# Minibinder mutations against Pelagicoccus isopentenyl-diphosphate delta-isomerase

The target is isopentenyl-diphosphate delta-isomerase from Pelagicoccus.

Target sequence: MVSLTDFEQDVEHVVLLDDDYEQIGTLSKDIAHTGETPLHLAFSLFLFDSRGRLLVQQRARSKMTWAGVWSNSCCGHPMLGEEIEDAVYRRTRYELGVELDAVECVLPHFRYRAFWNGIWENELCPVWVGFLEETPAHFEKSEVEAVDWVDWQAFAAASENPEGSEFAHFSPWSMMETRELLRSRRFRLLFEEFQSRSEQSTNSGQKGVGNVI

Starting binder: MSDYILDETLRRFLLLADAITERVARKYGSFSRRVADLDREFDYAQSAEEVEAVLEKHRDLVA

Backbone model:
Amino acid sequence: MVSLTDFEQDVEHVVLLDDDYEQIGTLSKDIAHTGETPLHLAFSLFLFDSRGRLLVQQRARSKMTWAGVWSNSCCGHPMLGEEIEDAVYRRTRYELGVELDAVECVLPHFRYRAFWNGIWENELCPVWVGFLEETPAHFEKSEVEAVDWVDWQAFAAASENPEGSEFAHFSPWSMMETRELLRSRRFRLLFEEFQSRSEQSTNSGQKGVGNVI
Amino acid sequence: MSDYILDETLRRFLLLADAITERVARKYGSFSRRVADLDREFDYAQSAEEVEAVLEKHRDLVA
């Protein structure tokens, strides 16, 4: 005998929020995304390498929303009772096949709405930053169509006018989040600290002529 | 922008702002809208004067 409670526990849910961002319930992920999507909890992740590049992903063409669209490194929805940081590690492992050493929340209160093909996204979406040196090799094909690295300074410059840039095909939230990251003290300190440590390592290894490209 | 990161006065004010935000978040909840606004405004402050302005704007919350 299968109870409705047991069946519902096996279905992925999003955590619903009120206007004060208090958790007020859950709704199945498949039902939540409509023409009147309720406010729910999410996260967004930006992964950088030591060369000042941002890891970006193309969403799988099978995704229900924003299929085939390029976006930041990873996004996802925390489960009920899951700490947001744990959801970041869980989804990064699932989608990109990588284990991150550490992640930092730099925009804990980022909030957005976006519209695509009759469906709204409506999220409190804390933005996290992490560091990754190697390109993901074994990403989940049902979630990720492709990955790439983009130059962060170029991506950041484009965020002020995405439609007129080489990144016009990127998700609106990735551009909104980038603009907010550029204003964030937490992000600036974290990013500069990482690039400073990487420059020290790179300088010691960059004396050979054959290191170009 | 990198030059303001080296400003020791601003750095000390931002450490204080972080402590105040944490205290207020424990009292009112980390995701409450008023706490969210406070945290964001401190994070975007570019000078000690701007941090002080955020404190004044929200004095009923941070008191």

All structures and outcomes described here were computed, and none was measured in an experiment.

1. D18N gave a large predicted gain over the starting binder and became the parent. Asp18, in the binder's first helix, had no stable contact, whereas Asn18 hydrogen-bonded to target Arg185. The binder repositioned, bringing its Tyr4 against target Gln195 and its Leu6 against target Glu192, while its Asp43 gave up hydrogen bonds to the target's Ser184–Arg186 stretch. The benefit may have come from this new seating as much as from the amide itself.

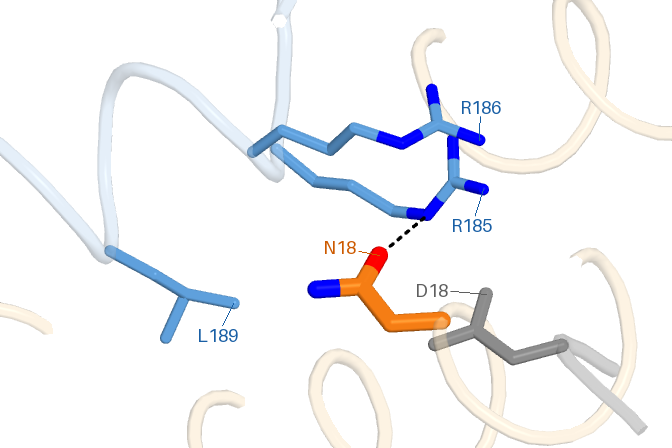
D18N beside target Arg185, Arg186 and Leu189, with the old side chain in gray, the new one in orange and target residues in blue. Throughout, dashed lines are the polar contacts of just the one model drawn; the text follows the consensus of the predictions, so the two can differ.

2. With F42Y, the modelled interface deteriorated sharply. Phe42, in the binder's second helix, had rested against target Arg185, but Tyr42 made no lasting contact. The binder shifted, and its Leu6 left target Glu192. The added hydroxyl was probably hard to accommodate in a nonpolar contact with the arginine.

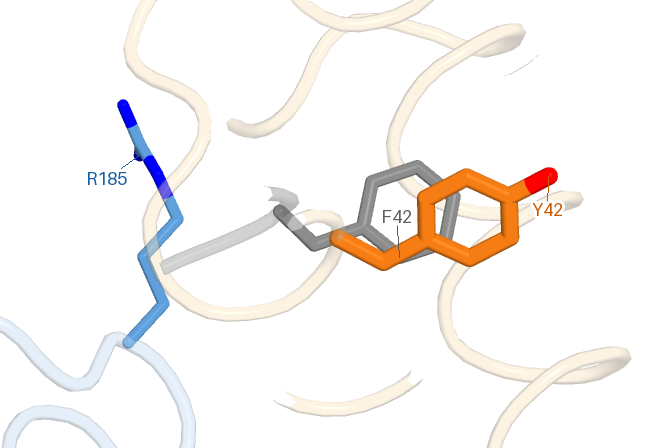
F42Y with target Arg185.

3. V35A left predicted binding essentially unchanged and was not kept. Valine and alanine at this second-helix position both only grazed target His109, which suggests that the larger side chain contributed little to the interface.

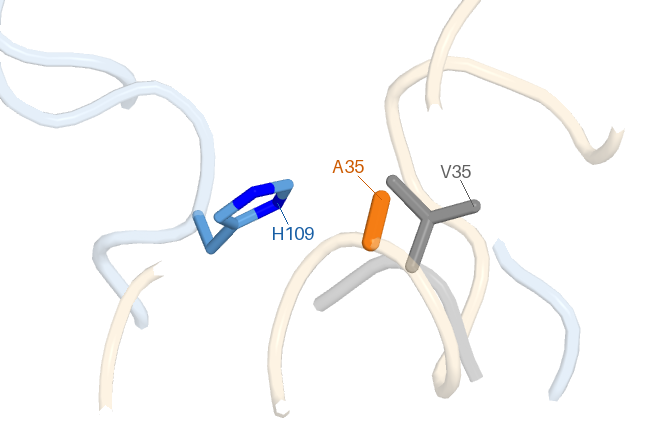
V35A with target His109.

4. The modelled interface improved with A36I, which joined D18N in the parent. Ala36, in the second helix, had touched target His109, and Ile36 kept that contact while also reaching target Tyr21. The branched hydrocarbon likely covered these rings better than a methyl group could. Binder Leu14 also picked up a contact with target Leu189.

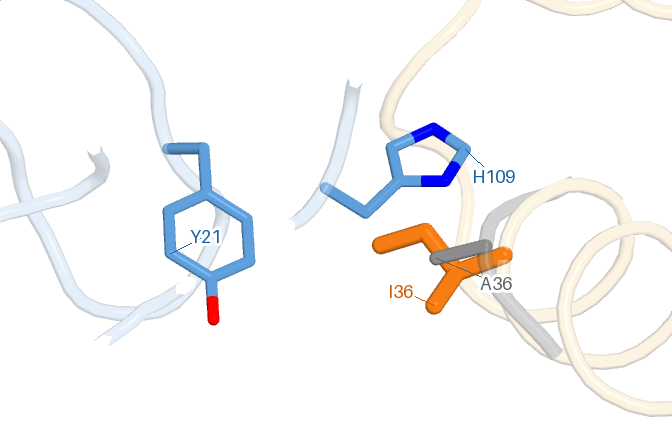
A36I with target Tyr21 and His109.

5. F31Y was expected to be a weaker binder than the parent. Phe31, in the loop between the binder's helices, had nestled against target Tyr21, His109 and Leu124. Tyr31 lay against Ile84, Pro108 and Pro126 instead, and binder Ser30 lost its backbone hydrogen bond to His109. The hydroxyl may have been too bulky or too polar for the original site.

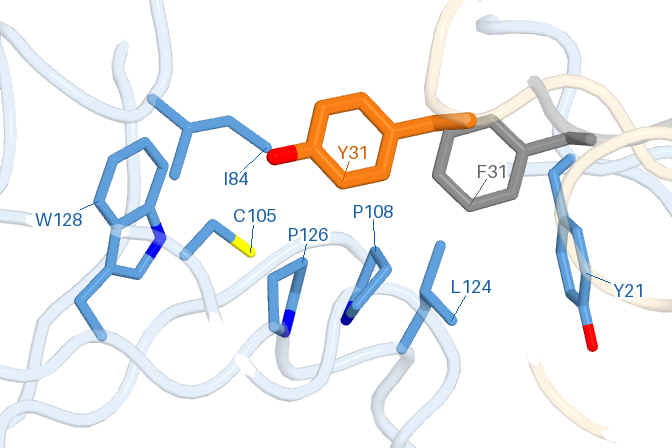
F31Y among target residues including Tyr21, Ile84, Pro108, Leu124 and Pro126.

6. D39E brought a predicted loss. Asp39, in the second helix, had hydrogen-bonded to target His109 and formed salt bridges with target Arg185 and Arg186. Glu39 kept the salt bridges but traded His109 for a contact with Pro108, and binder Ser30 and Phe31 also came away from the histidine. Charge alone was evidently insufficient, and the shorter reach of aspartate seemed to matter.

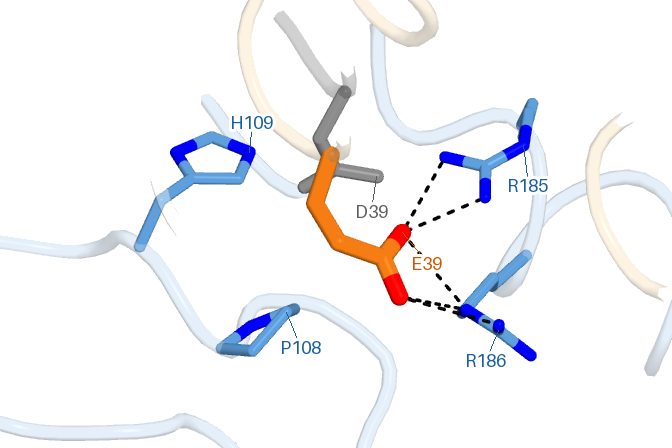
D39E with target Pro108, His109, Arg185 and Arg186.

7. Predicted binding was greatly reduced by M1R. The binder's N-terminal Met1 had only brushed target Gln153, and Arg1 found no stable partner. The binder moved, losing the contact between its Tyr4 and target Phe191 and the salt bridge between its Arg11 and target Glu192. The faint contact of Met1 does not explain so large an effect.

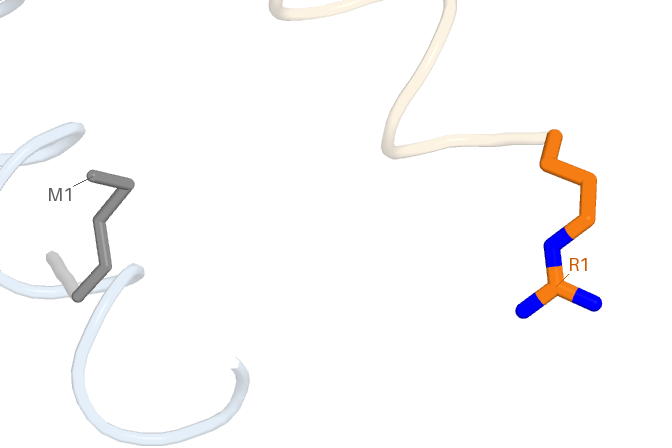
M1R, with the old binder laid onto the new pose and no target residue close enough to be drawn.

8. S30L made the modelled interface deteriorate. The backbone of Ser30, in the loop between the helices, had hydrogen-bonded to target His109. Leu30 leaned on target Pro108 instead, and the neighboring binder Phe31 moved from target Tyr21 toward Ile84 and Cys105. The larger, nonpolar side chain probably drew the loop out of its preferred position.

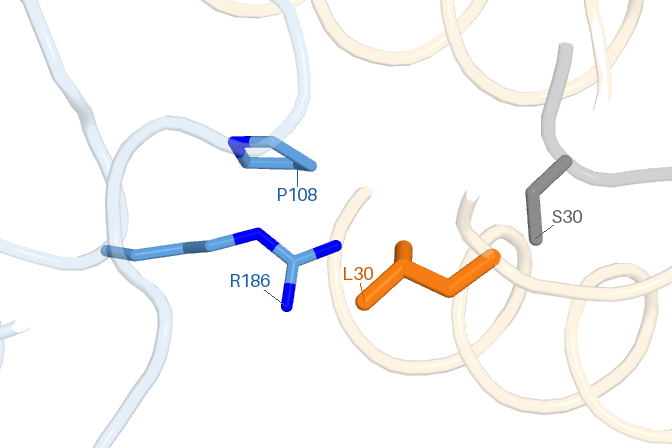
S30L with target Pro108 and Arg186.

9. For L6K, the result was a predicted loss. Leu6, in the binder's N-terminal loop, had lain against target Leu189 and Glu192, with a backbone hydrogen bond to the latter. Lys6 held none of these contacts and formed no salt bridge with the glutamate. This spot appeared to favor nonpolar packing over a complementary charge.

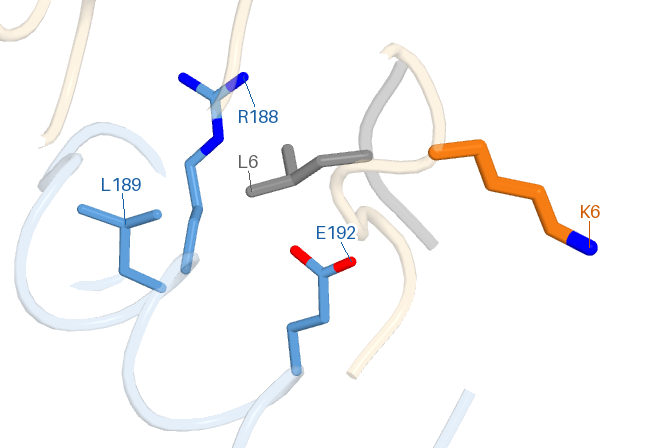
L6K with target Arg188, Leu189 and Glu192.

10. M1I was expected to be a much weaker binder. Like arginine before it, Ile1 lost the light touch on target Gln153 and was accompanied by a shift of the binder. Binder Tyr4 left target Phe191, and binder Leu6 left target Leu189. Since charged and nonpolar replacements both fared badly, the placement of the N-terminal loop may be sensitive to this residue, though the contacts do not show why.

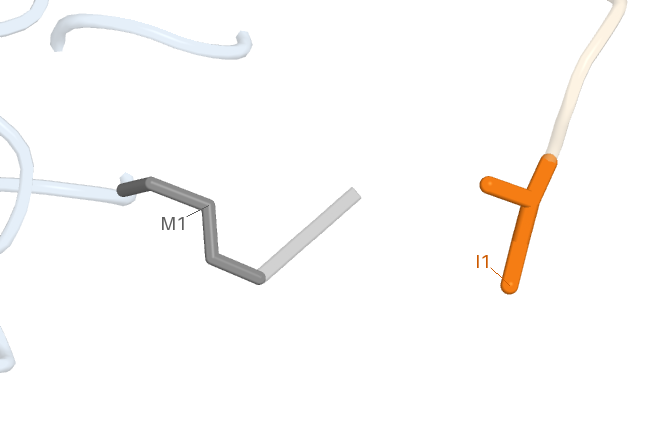
M1I, with the old binder laid onto the new pose and no target residue near enough to appear.

11. A large predicted loss followed A45W. Ala45, just past the binder's second helix, had been in marginal contact with target Arg188. The tryptophan variant could not be placed reliably on the target, so its contacts are unknown. Lack of room for the indole ring is one possible cause.

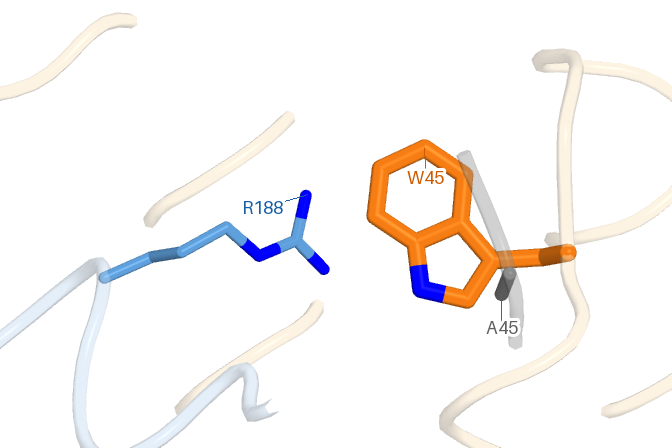
A45W near target Arg188, with the variant laid onto the parent's pose.

12. With A17T, predicted binding fell steeply. Both residues at this first-helix position only skimmed target Arg185, so the direct contact does not account for the result. The binder shifted, its Tyr4 and Leu6 lost contacts with target Phe191 and Leu189, and its Asp7 came close to the like-charged target Glu192. Threonine, which is β-branched and suits helices less well than alanine, may have disturbed the binder's own packing.

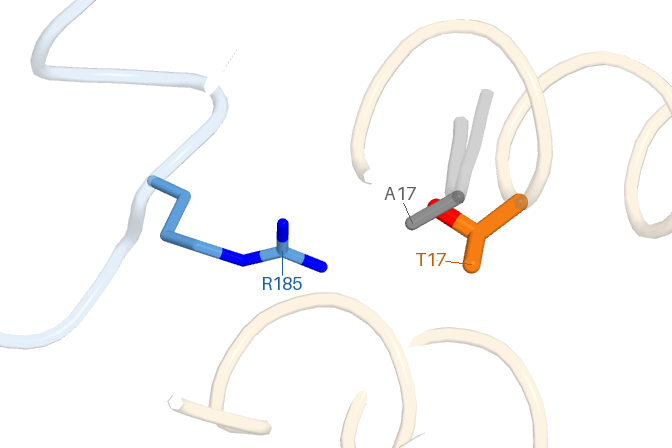
A17T with target Arg185.

13. D43Y caused a severe predicted loss. Asp43, in the second helix, had sat against target Arg183 and Ser184, and had engaged target Arg185 through a salt bridge and a hydrogen bond to its backbone. No dependable binding position emerged for the variant. A bulky, neutral ring probably could not replace a small carboxylate at the start of this arginine-rich target helix.

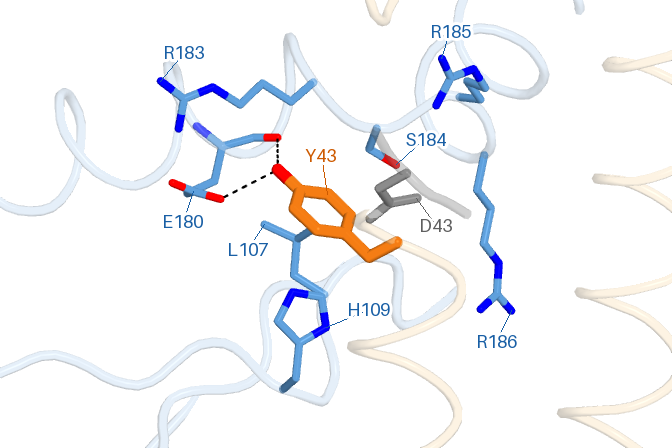
D43Y near target residues including Arg183, Ser184, Arg185 and Arg186.

14. L14F reduced predicted binding. Leu14, in the first helix, had touched target Arg185 and Leu189, and Phe14 kept both while adding Arg188. Across the interface, however, binder Ser30 and Phe31 lost their hold on target His109, and Phe31 also left Tyr21. The larger ring may have gained local contact at the expense of the fit elsewhere.

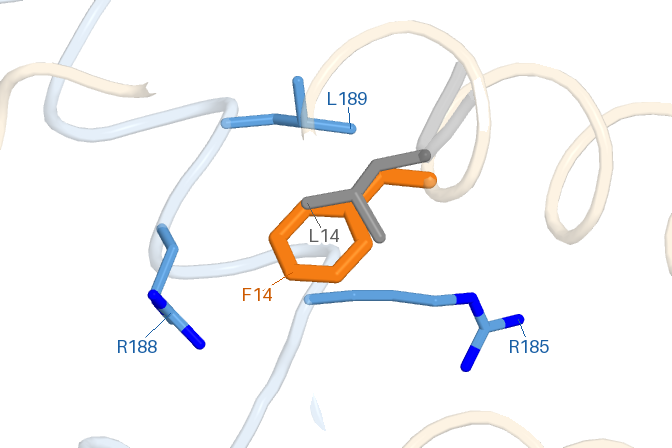
L14F with target Arg185, Arg188 and Leu189.

15. The modelled interface deteriorated markedly with F31G. Removing the ring abolished this loop position's packing against target Tyr21, His109 and Leu124, and binder Asp39 lost its hydrogen bond to His109. Taken with F31Y, this suggested that the site needs to be filled, and that a plain phenyl ring suits it better than a phenol.

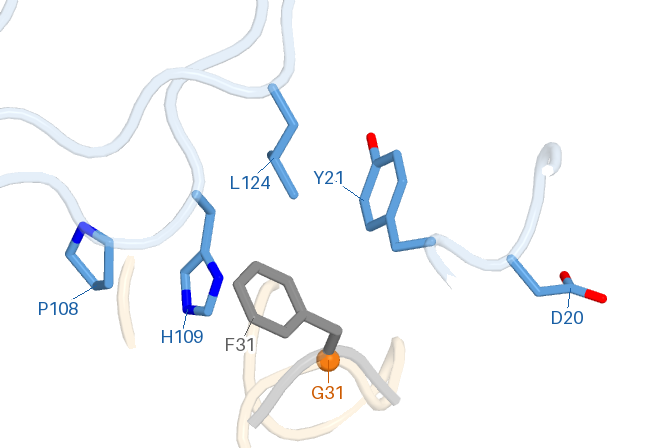
F31G with target Asp20, Tyr21, Pro108, His109 and Leu124.

16. D39F was expected to bind far more weakly than the parent. Phe39 lay against target Val106, Pro108 and Arg186, but lacked the aspartate's salt bridges and its hydrogen bond to His109. The binder shifted, and its Leu6 came off target Leu189 and Glu192. Glutamate had kept the charge and cost less, so both charge and length probably count here.

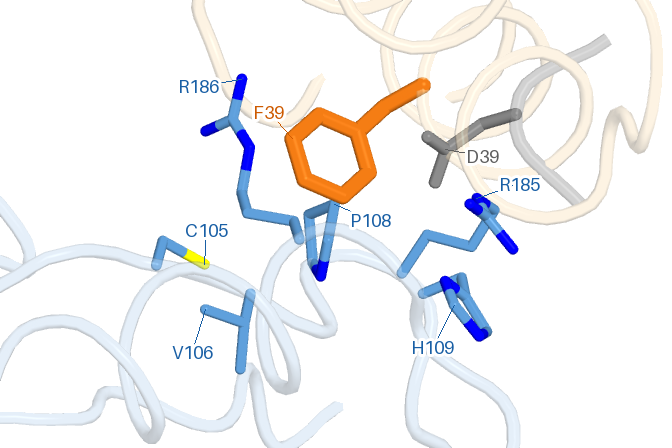
D39F among target residues including Val106, Pro108, His109, Arg185 and Arg186.

17. D3L produced a large predicted loss. Neither Asp3 nor Leu3, in the N-terminal loop, had a persistent contact with the target. The binder nevertheless moved, and its Leu6 and Arg11 both lost target Glu192. Direct contacts offer no explanation, although the aspartate may have helped shape the loop.

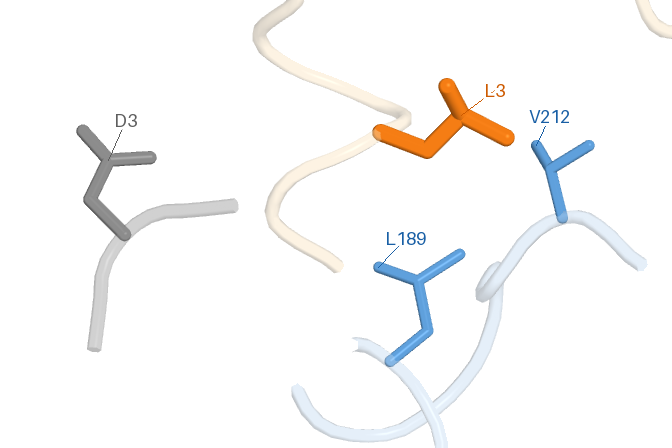
D3L with target Leu189 and Val212, with the old binder laid onto the new pose.

18. Predicted binding was about the same with F42L, and the parent was retained. Leu42 rested against target Arg185 as Phe42 had. Together with the loss predicted for tyrosine, this suggested that the position needs a nonpolar side chain, which does not have to be aromatic.

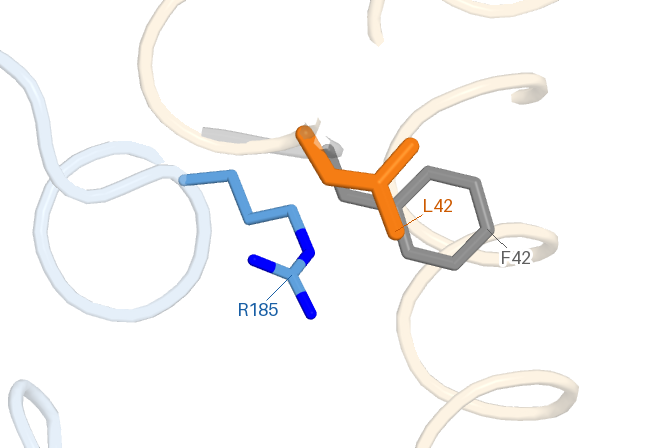
F42L with target Arg185.

The best design overall was D18N+A36I. It had a confidently modelled interface and was expected to be a much stronger binder than the starting sequence.

Final binder: MSDYILDETLRRFLLLANAITERVARKYGSFSRRVIDLDREFDYAQSAEEVEAVLEKHRDLVA

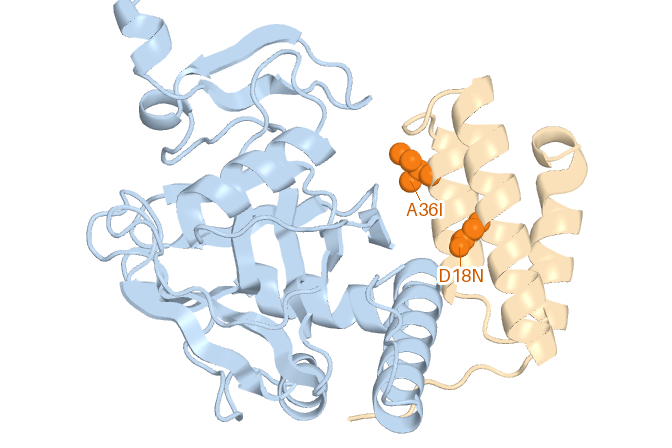
The final complex, with the target in pale blue, the binder in pale orange and the mutated side chains as orange spheres.

The predictions favor a binder that holds several neighboring target patches at once. Around target Arg185 and Arg186, they favor short acids at binder positions 39 and 43, with Asp39 also reaching target His109. They also favor asparagine over aspartate at 18, and phenylalanine or leucine at 42. Against target Tyr21 and His109, the preferred side chains are nonpolar: isoleucine at 36 and phenylalanine at 31, which also covers Leu124. Serine at 30 suits the loop's backbone bond to His109. Along the target helix bearing Leu189, Phe191 and Glu192, the favored arrangement has binder Leu6, Leu14 and Tyr4 packed against it and Arg11 paired with the glutamate.

The predictions argue against adding a hydroxyl at binder positions 31 or 42, removing the ring at 31, lengthening the acid at 39, replacing either key acid with an aromatic residue, and putting lysine at 6. Larger side chains were also disfavored at 14, 17, 30 and 45. Little direct contact did not make a position safe to change: Val35 tolerated alanine, but the replacements tried at Met1 and Asp3 all brought large predicted losses.